Researcher: The target is a VapC toxin family PIN domain ribonuclease from Pseudomonadota.

Target sequence: MAFVVDNSVVVGWHLSSQTTAYSDSVLKAMVTNTAHVPGLWVLEFSNVMRKALLAKKITQSRCQEIFLMQKSLALSVHPDVSDPAENLALAMRYQLSSYDAAYLELAMRLHLPVATSDGALRDASVAAGVGVFTPK

Starting nanobody: QVQLQESGGGLVQAGGSLRLSCAASGSISSINFVGWYRQAPGKQRELVAHSNIGGATVYADSVKGRFTISRDNAKNTVYLQMNSLKPEDTAVYYCNAILLTSRGGPSAYWGQGTQVTVSS

Folding the sequences together gives this model.
């Protein structure tokens, strides 16, 4: 099965201070599922790792291991919408940041639910008809 | 603890084929992700192919259509069939397993590597 995954959920897999019961349950679902992210996820995840390195919460060698493991988890990166007006229209319609709208747009394009614990993105996913991914 | 042992490397002419094997032993009841990485001299270790238990696969673009990952769960062995080999495929190939822990996130395990050399 498949879903679109929010960056904060992916971060919760690798940084223990960000781990929740929900992020763990989504990680376990990766054993038999594939996950999808918009192109901007690359920048978001890289920036979280940069902050964690600067704060000395992870070592460089741990960061390299995280990036290698991340490539193995069947996380598919998709091109973002190239038109900023289209992104803005979606963000305004569903009361999202432009970043969250990129996740919602991908979920709508792929007809997949969203794995998120963020309230705004959860509500938007329900309203847009793609739904929220509920791990077993 | 998981131990991984690669085999099947060697010297081969360009255009040839090799099959790599990775046997897993130890506490192997829950290997969740398994696959292959490679490292050429002077380069960083890079993904070649990986799969989860559900059969989803990830391939590096440079090997798509030429390499195939497969798994024999009864033998706890993963294979990499490498066809149409090129000199650029010359590297040490590492078996990799990722296990999910109850806390602390995923853990990676590595074999010692097997050399593949493709002559022109």
């Amino acid at each position: 099965m498949a879903f679109v995954v929010d960056n904060s959920v992916v971060v919760g897999w690798h940084l223990s201070s960000q781990t929740t019961a929900y992020s763990d349950s989504v990680l376990k679902a990766m054993v038999t599922n594939t996950a999808h992210v918009p192109g901007l996820w690359v920048l978001e995840f890289s920036n979280v790792m940069r902050k964690a390195l600067l704060a000395k919460k992870i070592t460089q060698s741990r960061c390299q291991e995280i990036f290698l493991m991340q490539k193995s988890l069947a996380l598919s990166v998709h091109p973002d919408v190239s038109d900023p007006a289209e992104n803005l229209a979606l963000a305004m319609r569903y009361q999202l940041s432009s970043y969250d709208a990129a996740y919602l747009e991908l979920a709508m394009r792929l007809h997949l639910p969203v794995a998120t614990s963020d309230g705004a993105l959860r509500d938007a996913s329900v309203a847009a008809g793609v739904g929220v991914f509920t791990p077993k | 603890q998981v131990q991984l042992q690669e085999s099947g490397g060697g010297l081969v002419q360009a255009g040839g084929s090799l099959r790599l094997s990775c046997a897993a032993s130890g506490s192997i009841s829950s290997i969740n992700f398994v696959g292959w990485y490679r490292q050429a001299p002077g380069k960083q270790r890079e993904l070649v192919a990986h799969s989860n238990i559900g059969g989803a696969t990830v391939y590096a673009d440079s090997v798509k259509g030429r390499f195939t990952i497969s798994r024999d769960n009864a033998k706890n062995t993963v294979y990499l069939q490498m066809n149409s080999l090129k000199p650029e495929d010359t590297a040490v190939y590492y078996c990799n397993a990722i296990l999910l822990t109850s806390r602390g996130g995923p853990s990676a395990y590595w074999g010692q590597g097997t050399q593949v050399t493709v002559s022109s």

Modeller: All structures and binding changes here are computed predictions, not measurements.

Researcher: Numbering sequentially along each chain, the first variant swaps the binder's valine 58 to leucine and serine 102 to threonine. What happens?

Modeller: Val58 in CDR2 rests against target Ala74, and Ser102 in CDR3 grazes target Asp24. Predicted binding is much weaker. No reliable pose emerges, so contacts cannot explain the loss.

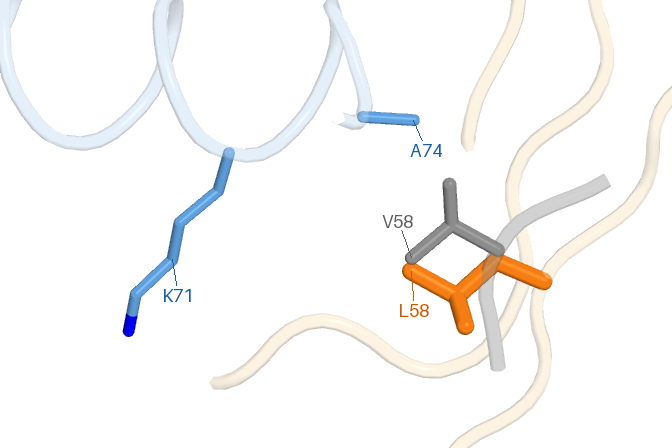
Valine 58 to leucine near target Lys71 and Ala74, with the old side chain gray, the new one orange and target residues blue. Each close-up shows one of several predicted models, with close polar atoms joined by dashes; the text goes by what most predictions agree on, which may be fewer bonds.

Researcher: What about asparagine 52 to leucine with leucine 100 to phenylalanine?

Modeller: Asn52 in CDR2 hydrogen-bonds to the target backbone at Met30, Val31 and Asn33, while Leu100 in CDR3 lies against target Leu27 and Lys28. Predicted affinity decreases sharply, with no dependable pose. Leucine's side chain cannot make those hydrogen bonds, which may contribute.

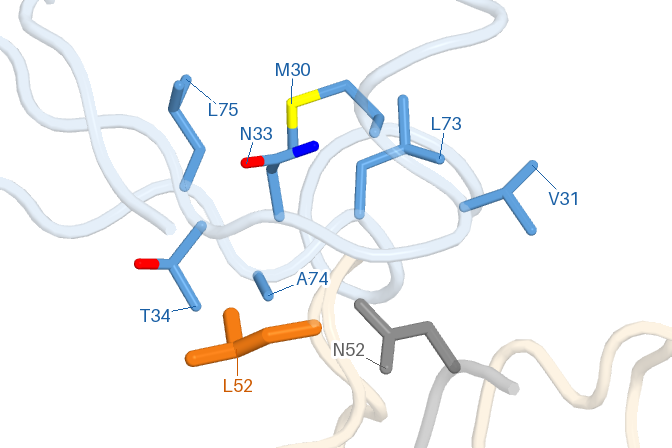
Asparagine 52 to leucine, laid onto the earlier pose, near target Met30, Val31 and Asn33.

Researcher: And phenylalanine 33 to tyrosine, asparagine 52 to histidine and glycine 54 to leucine?

Modeller: Phe33 in CDR1 sits on a hydrophobic patch of target Met30, Val31 and Leu73. Asn52 and the backbone of Gly54, also in CDR2, both bond to target Val31's backbone. This is expected to be a far weaker binder. Its placement is uncertain, but every swap adds bulk around target Val31, so crowding is plausible.

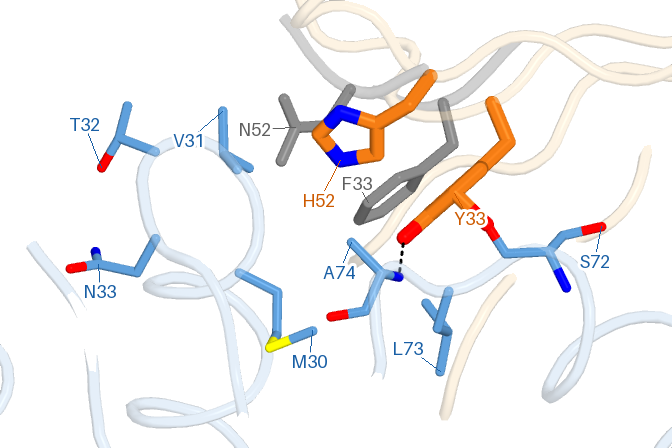
Asparagine 52 to histidine and phenylalanine 33 to tyrosine near target Met30, Val31 and Leu73.

Researcher: How about phenylalanine 33 to leucine, histidine 50 to arginine and asparagine 52 to tyrosine?

Modeller: His50 in CDR2 touches and hydrogen-bonds to target Ser72, while Phe33 and Asn52 meet the region around target Val31. Predicted binding is again far weaker. Without a trustworthy pose the cause is unclear, and the starting design remains the template, the best so far.

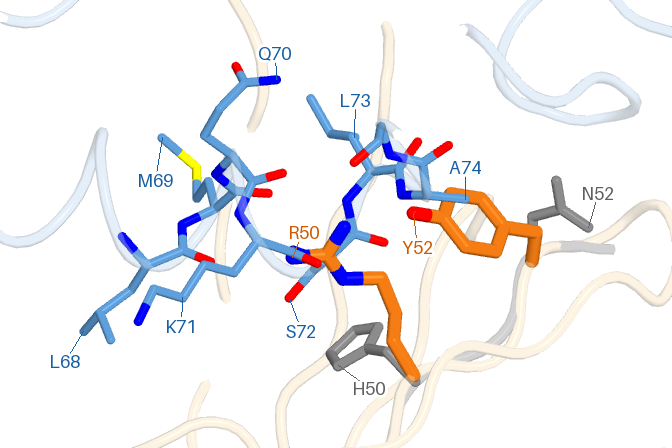
Asparagine 52 to tyrosine and histidine 50 to arginine, laid onto the earlier pose, near target Ser72, Leu73 and Ala74.

Researcher: What does alanine 108 to serine do?

Modeller: Ala108 in CDR3 contacts target Met69. Predicted affinity increases greatly, and this variant becomes the template. Serine keeps the same contact, so the contacts do not explain the gain. A small polar group may suit a position near target Glu65.

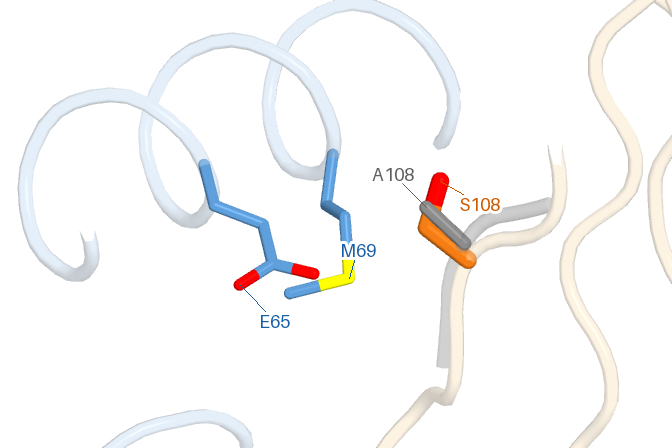
Alanine 108 to serine beside target Glu65 and Met69.

Researcher: What about alanine 56 to isoleucine with proline 106 to leucine?

Modeller: Ala56 in CDR2 only brushes target Thr34, and Pro106 in CDR3 leans on target Met69. Predicted binding is stronger, so both swaps join the template. Ile56 meets target Asn33, and Leu106 reaches target Leu27 while keeping Met69. The larger hydrophobic side chains probably bury more surface, though either could be responsible.

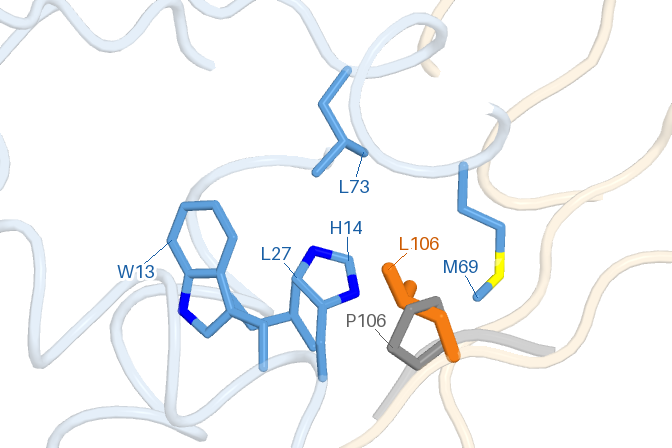
Proline 106 to leucine among target Trp13, Leu27 and Met69.

Researcher: And glycine 105 to valine with serine 107 to glutamate?

Modeller: Both CDR3 residues make faint contact, Gly105 with target Trp13 and Leu27, and Ser107 with target Met69. Predicted affinity decreases, so the template stays. Val105 settles against target Trp13, His14 and Ser16, and Glu107 forms a salt bridge with target Arg62. However, binder Phe33 loses target Met30 and Val31, and binder Ile53 loses its backbone bond to that valine. Gains in one loop may come at the others' expense.

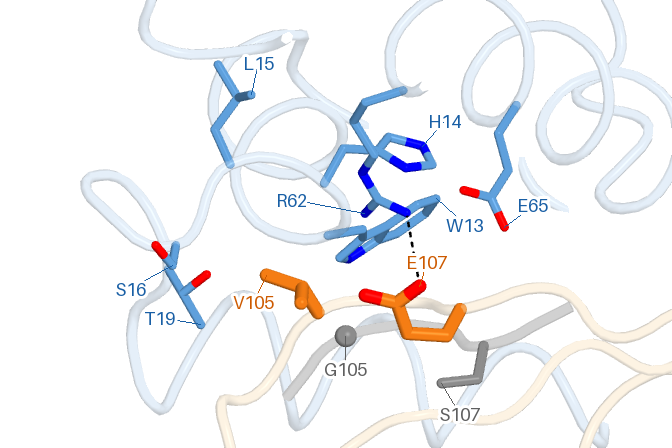
Glycine 105 to valine and serine 107 to glutamate near target Trp13, His14, Ser16 and Arg62.

Researcher: What follows from histidine 50 to threonine, asparagine 52 to glutamine and serine 108 to arginine?

Modeller: His50 bonds to target Ser72, Asn52 bonds to the backbone around target Val31, and Ser108 touches target Met69. The variant is expected to be a much weaker binder and has no reliable pose. Hydrogen bonds depend on reach, so even polar replacements may fit poorly, but no swap can be singled out.

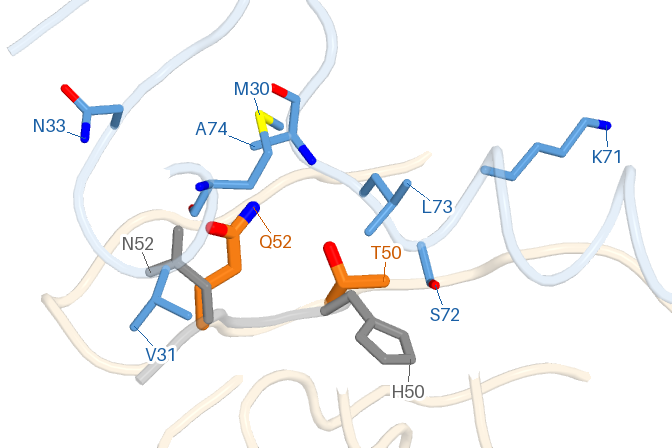
Asparagine 52 to glutamine and histidine 50 to threonine near target Val31, Asn33 and Ser72.

Researcher: How about valine 34 to isoleucine, asparagine 52 to serine and glycine 105 to valine?

Modeller: Val34 in CDR1 has no lasting target contact, Asn52 bonds to the target backbone, and Gly105 skims target Trp13 and Leu27. Predicted affinity increases, and all three swaps enter the template.

Ile34 still makes no steady contact, Ser52 keeps a bond to target Val31's backbone, and Val105 covers target Trp13 through Ser16. Binder Ile31 gains target Lys28 and Val31, although the backbone bonds from binder Ile53 and Gly54 disappear. Val105's packing may help, but it also appeared alongside Glu107, where predicted binding weakened, so the accompanying swaps seem to matter.

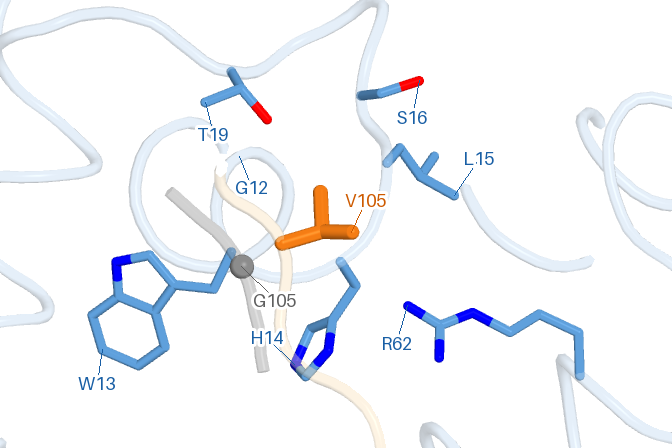
Glycine 105 to valine beside target Trp13, His14, Leu15 and Ser16.

Researcher: What about serine 52 to tyrosine with leucine 100 to isoleucine?

Modeller: Ser52 bonds to target Val31, and Leu100 now only grazes target Leu27. Predicted binding is far weaker, with no credible pose. An aromatic ring may not fit so near the target backbone, though the swap at 100 could also contribute.

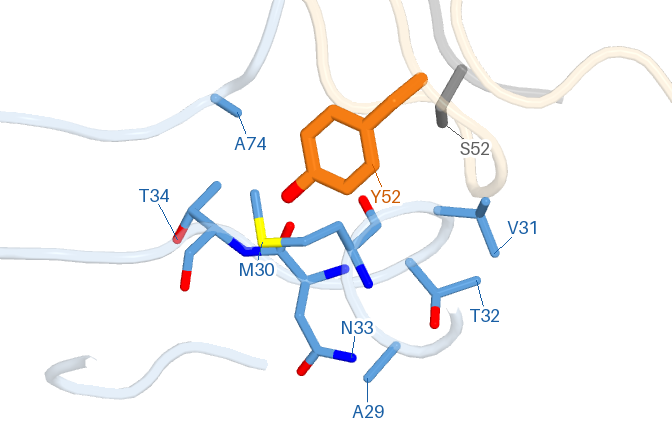
Serine 52 to tyrosine, laid onto the earlier pose, near target Met30, Val31 and Asn33.

Researcher: And isoleucine 56 to tyrosine, glycine 104 to glutamate and valine 105 to tyrosine?

Modeller: Ile56 rests on target Thr32 and Asn33. In CDR3, Gly104 brushes target Gly12, Trp13, Thr19 and Asp24, and Val105 covers target Trp13 through Ser16. Predicted affinity decreases steeply. Tyr56 adds hydrogen bonds to the target backbone, but Glu104 finds no steady partner, Tyr105 loses target Trp13 and Leu15, and binder Ile31 loses its packing. The loop may need compact residues, and glutamate may be repelled by target Asp24.

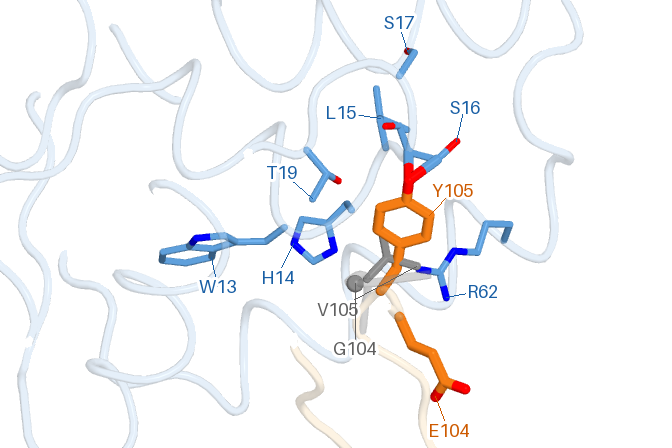
Valine 105 to tyrosine and glycine 104 to glutamate near target Trp13, His14, Ser16 and Thr19.

Researcher: What happens with glycine 54 to tryptophan, isoleucine 56 to tyrosine and glycine 104 to lysine?

Modeller: Gly54 lightly touches target Val31 and Thr32, Ile56 sits on target Thr32 and Asn33, and Gly104 skims the area around target Trp13. A much weaker binder is expected. Trp54 meets target Val31, but Tyr56 and Lys104 make only glancing contacts. Binder Ile31 loses its packing and binder Phe33 loses target Met30, suggesting that added bulk displaces existing contacts.

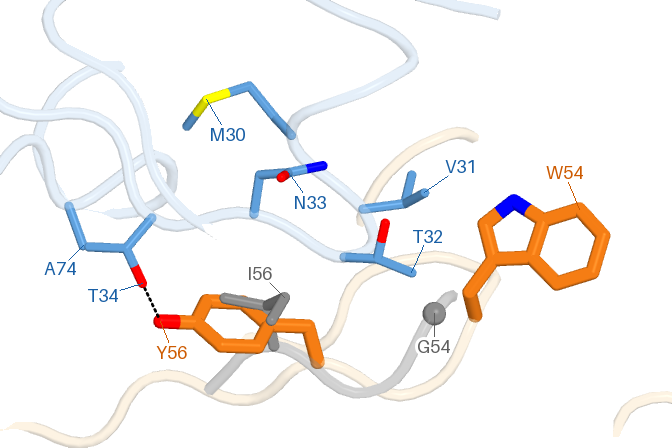
Isoleucine 56 to tyrosine and glycine 54 to tryptophan near target Val31, Thr32 and Asn33.

Researcher: How do phenylalanine 33 to leucine and histidine 50 to arginine fare on this template?

Modeller: Phe33 spans target Met30, Val31 and Leu73, and His50 bonds to target Ser72. Predicted binding is much weaker. Arg50 bonds to that serine's backbone, but Leu33 scarcely reaches target Leu73. Losing the ring's broad hydrophobic contact is a likely cause, although arginine's size and charge may also cost something.

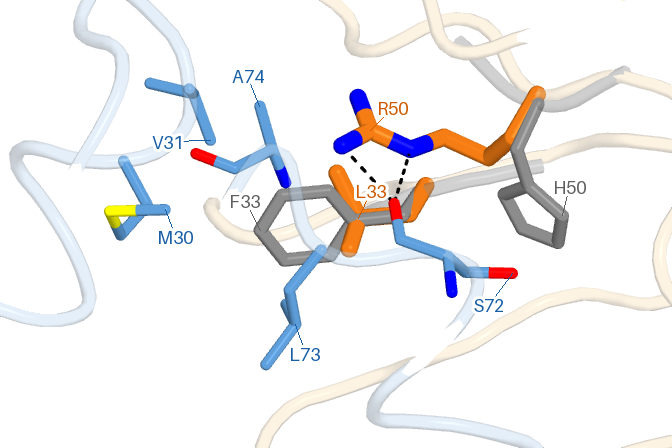
Phenylalanine 33 to leucine and histidine 50 to arginine near target Met30, Val31, Ser72 and Leu73.

Researcher: What about glycine 54 to tyrosine alone?

Modeller: Gly54 lies just within reach of target Val31 and Thr32. Predicted affinity decreases greatly. The pose shifts, with Tyr54 occupying target Met30, Val31 and Leu73. Binder Phe33 trades target Met30 for Met69, and binder Ile31 loses its packing. The new ring appears to compete for a patch already covered.

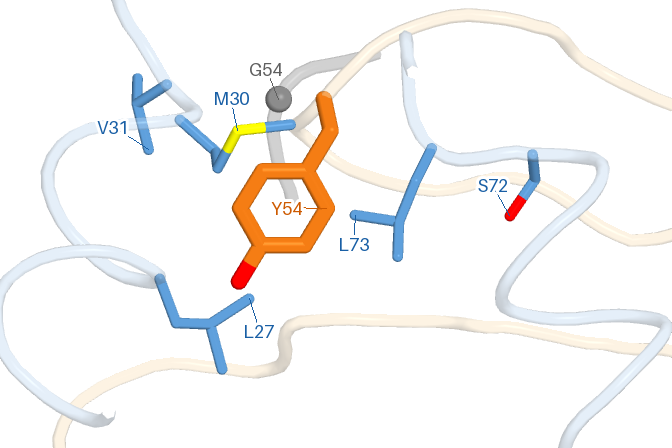
Glycine 54 to tyrosine near target Met30, Val31 and Leu73, with the old binder laid onto the new pose.

Researcher: And glycine 55 to tyrosine, isoleucine 98 to aspartate and arginine 103 to lysine?

Modeller: Gly55 in CDR2 brushes target Val31. In CDR3, Ile98 presses against target Met69 and Arg103 hydrogen-bonds to target Ser16. This is expected to be a far weaker binder. In a different pose, Tyr55 meets target Val31, Lys103 has no steady contact, and Asp98 forms a salt bridge with target Arg62 while still touching Met69. Placing a charge against methionine may cost more than the bridge returns, though that swap is not isolated.

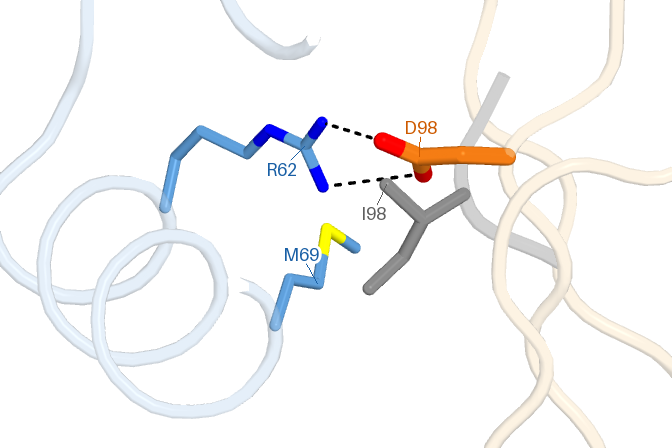
Isoleucine 98 to aspartate near target Arg62 and Met69, with the old binder laid onto the new pose.

Researcher: What does glycine 54 to leucine do alone?

Modeller: Gly54 has only its light contact with target Val31 and Thr32. Predicted binding is weaker, a smaller loss than with tyrosine. Leu54 nestles against both residues, but binder Ile31 again leaves target Lys28 and Val31. A bulky side chain here seems to disrupt more than it adds.

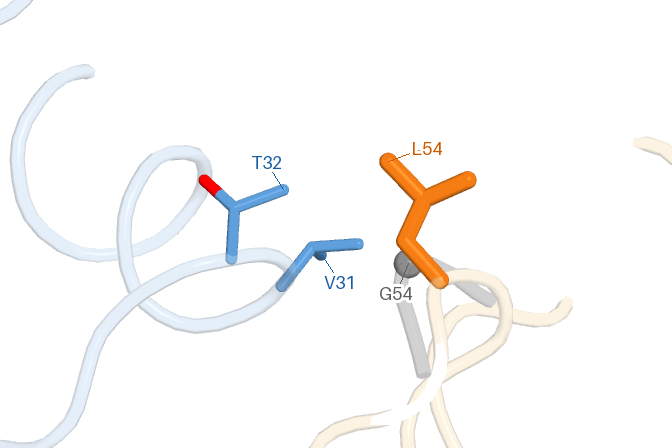
Glycine 54 to leucine beside target Val31 and Thr32.

Researcher: Which design is best overall?

Modeller: It is the template carrying Ile34, Ser52, Ile56, Val105, Leu106 and Ser108. Its predicted binding is far stronger than the starting design's, and its interface is modelled with confidence.

Final sequence: QVQLQESGGGLVQAGGSLRLSCAASGSISSINFIGWYRQAPGKQRELVAHSSIGGITVYADSVKGRFTISRDNAKNTVYLQMNSLKPEDTAVYYCNAILLTSRGVLSSYWGQGTQVTVSS

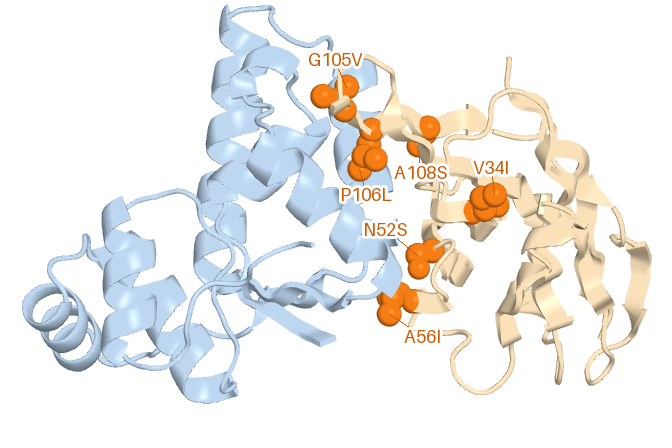
The whole final complex, with the target pale blue, the binder pale orange and side chains that differ from the start as orange spheres.

Researcher: What does this target want from a binder?

Modeller: The predictions favor hydrophobic cover on the target's helices: binder Phe33 on target Met30, Val31 and Leu73, binder Ile31 on target Lys28 and Val31, and binder Ile98 and Leu106 on target Met69. Aliphatic side chains at binder 56 and 105 extend the interface, although neither was changed alone. The binder's framework Tyr37 and Trp110, never varied, rest on target Leu68, while its Tyr37 and His50 hydrogen-bond to target Ser72.

They also favor small polar residues at binder 52, against target Val31's backbone, and at 108, beside target Glu65 and Met69. Serine at 108 is the only gain traced to a single swap.

The clearest thing to avoid is bulk in place of binder Gly54. Combined swaps also argue, less directly, against large residues at 52, replacing Phe33 or His50, and charges at 98, 104 or 107. In these predictions, a new salt bridge or aromatic contact does not make up for disturbing the packing around target Val31.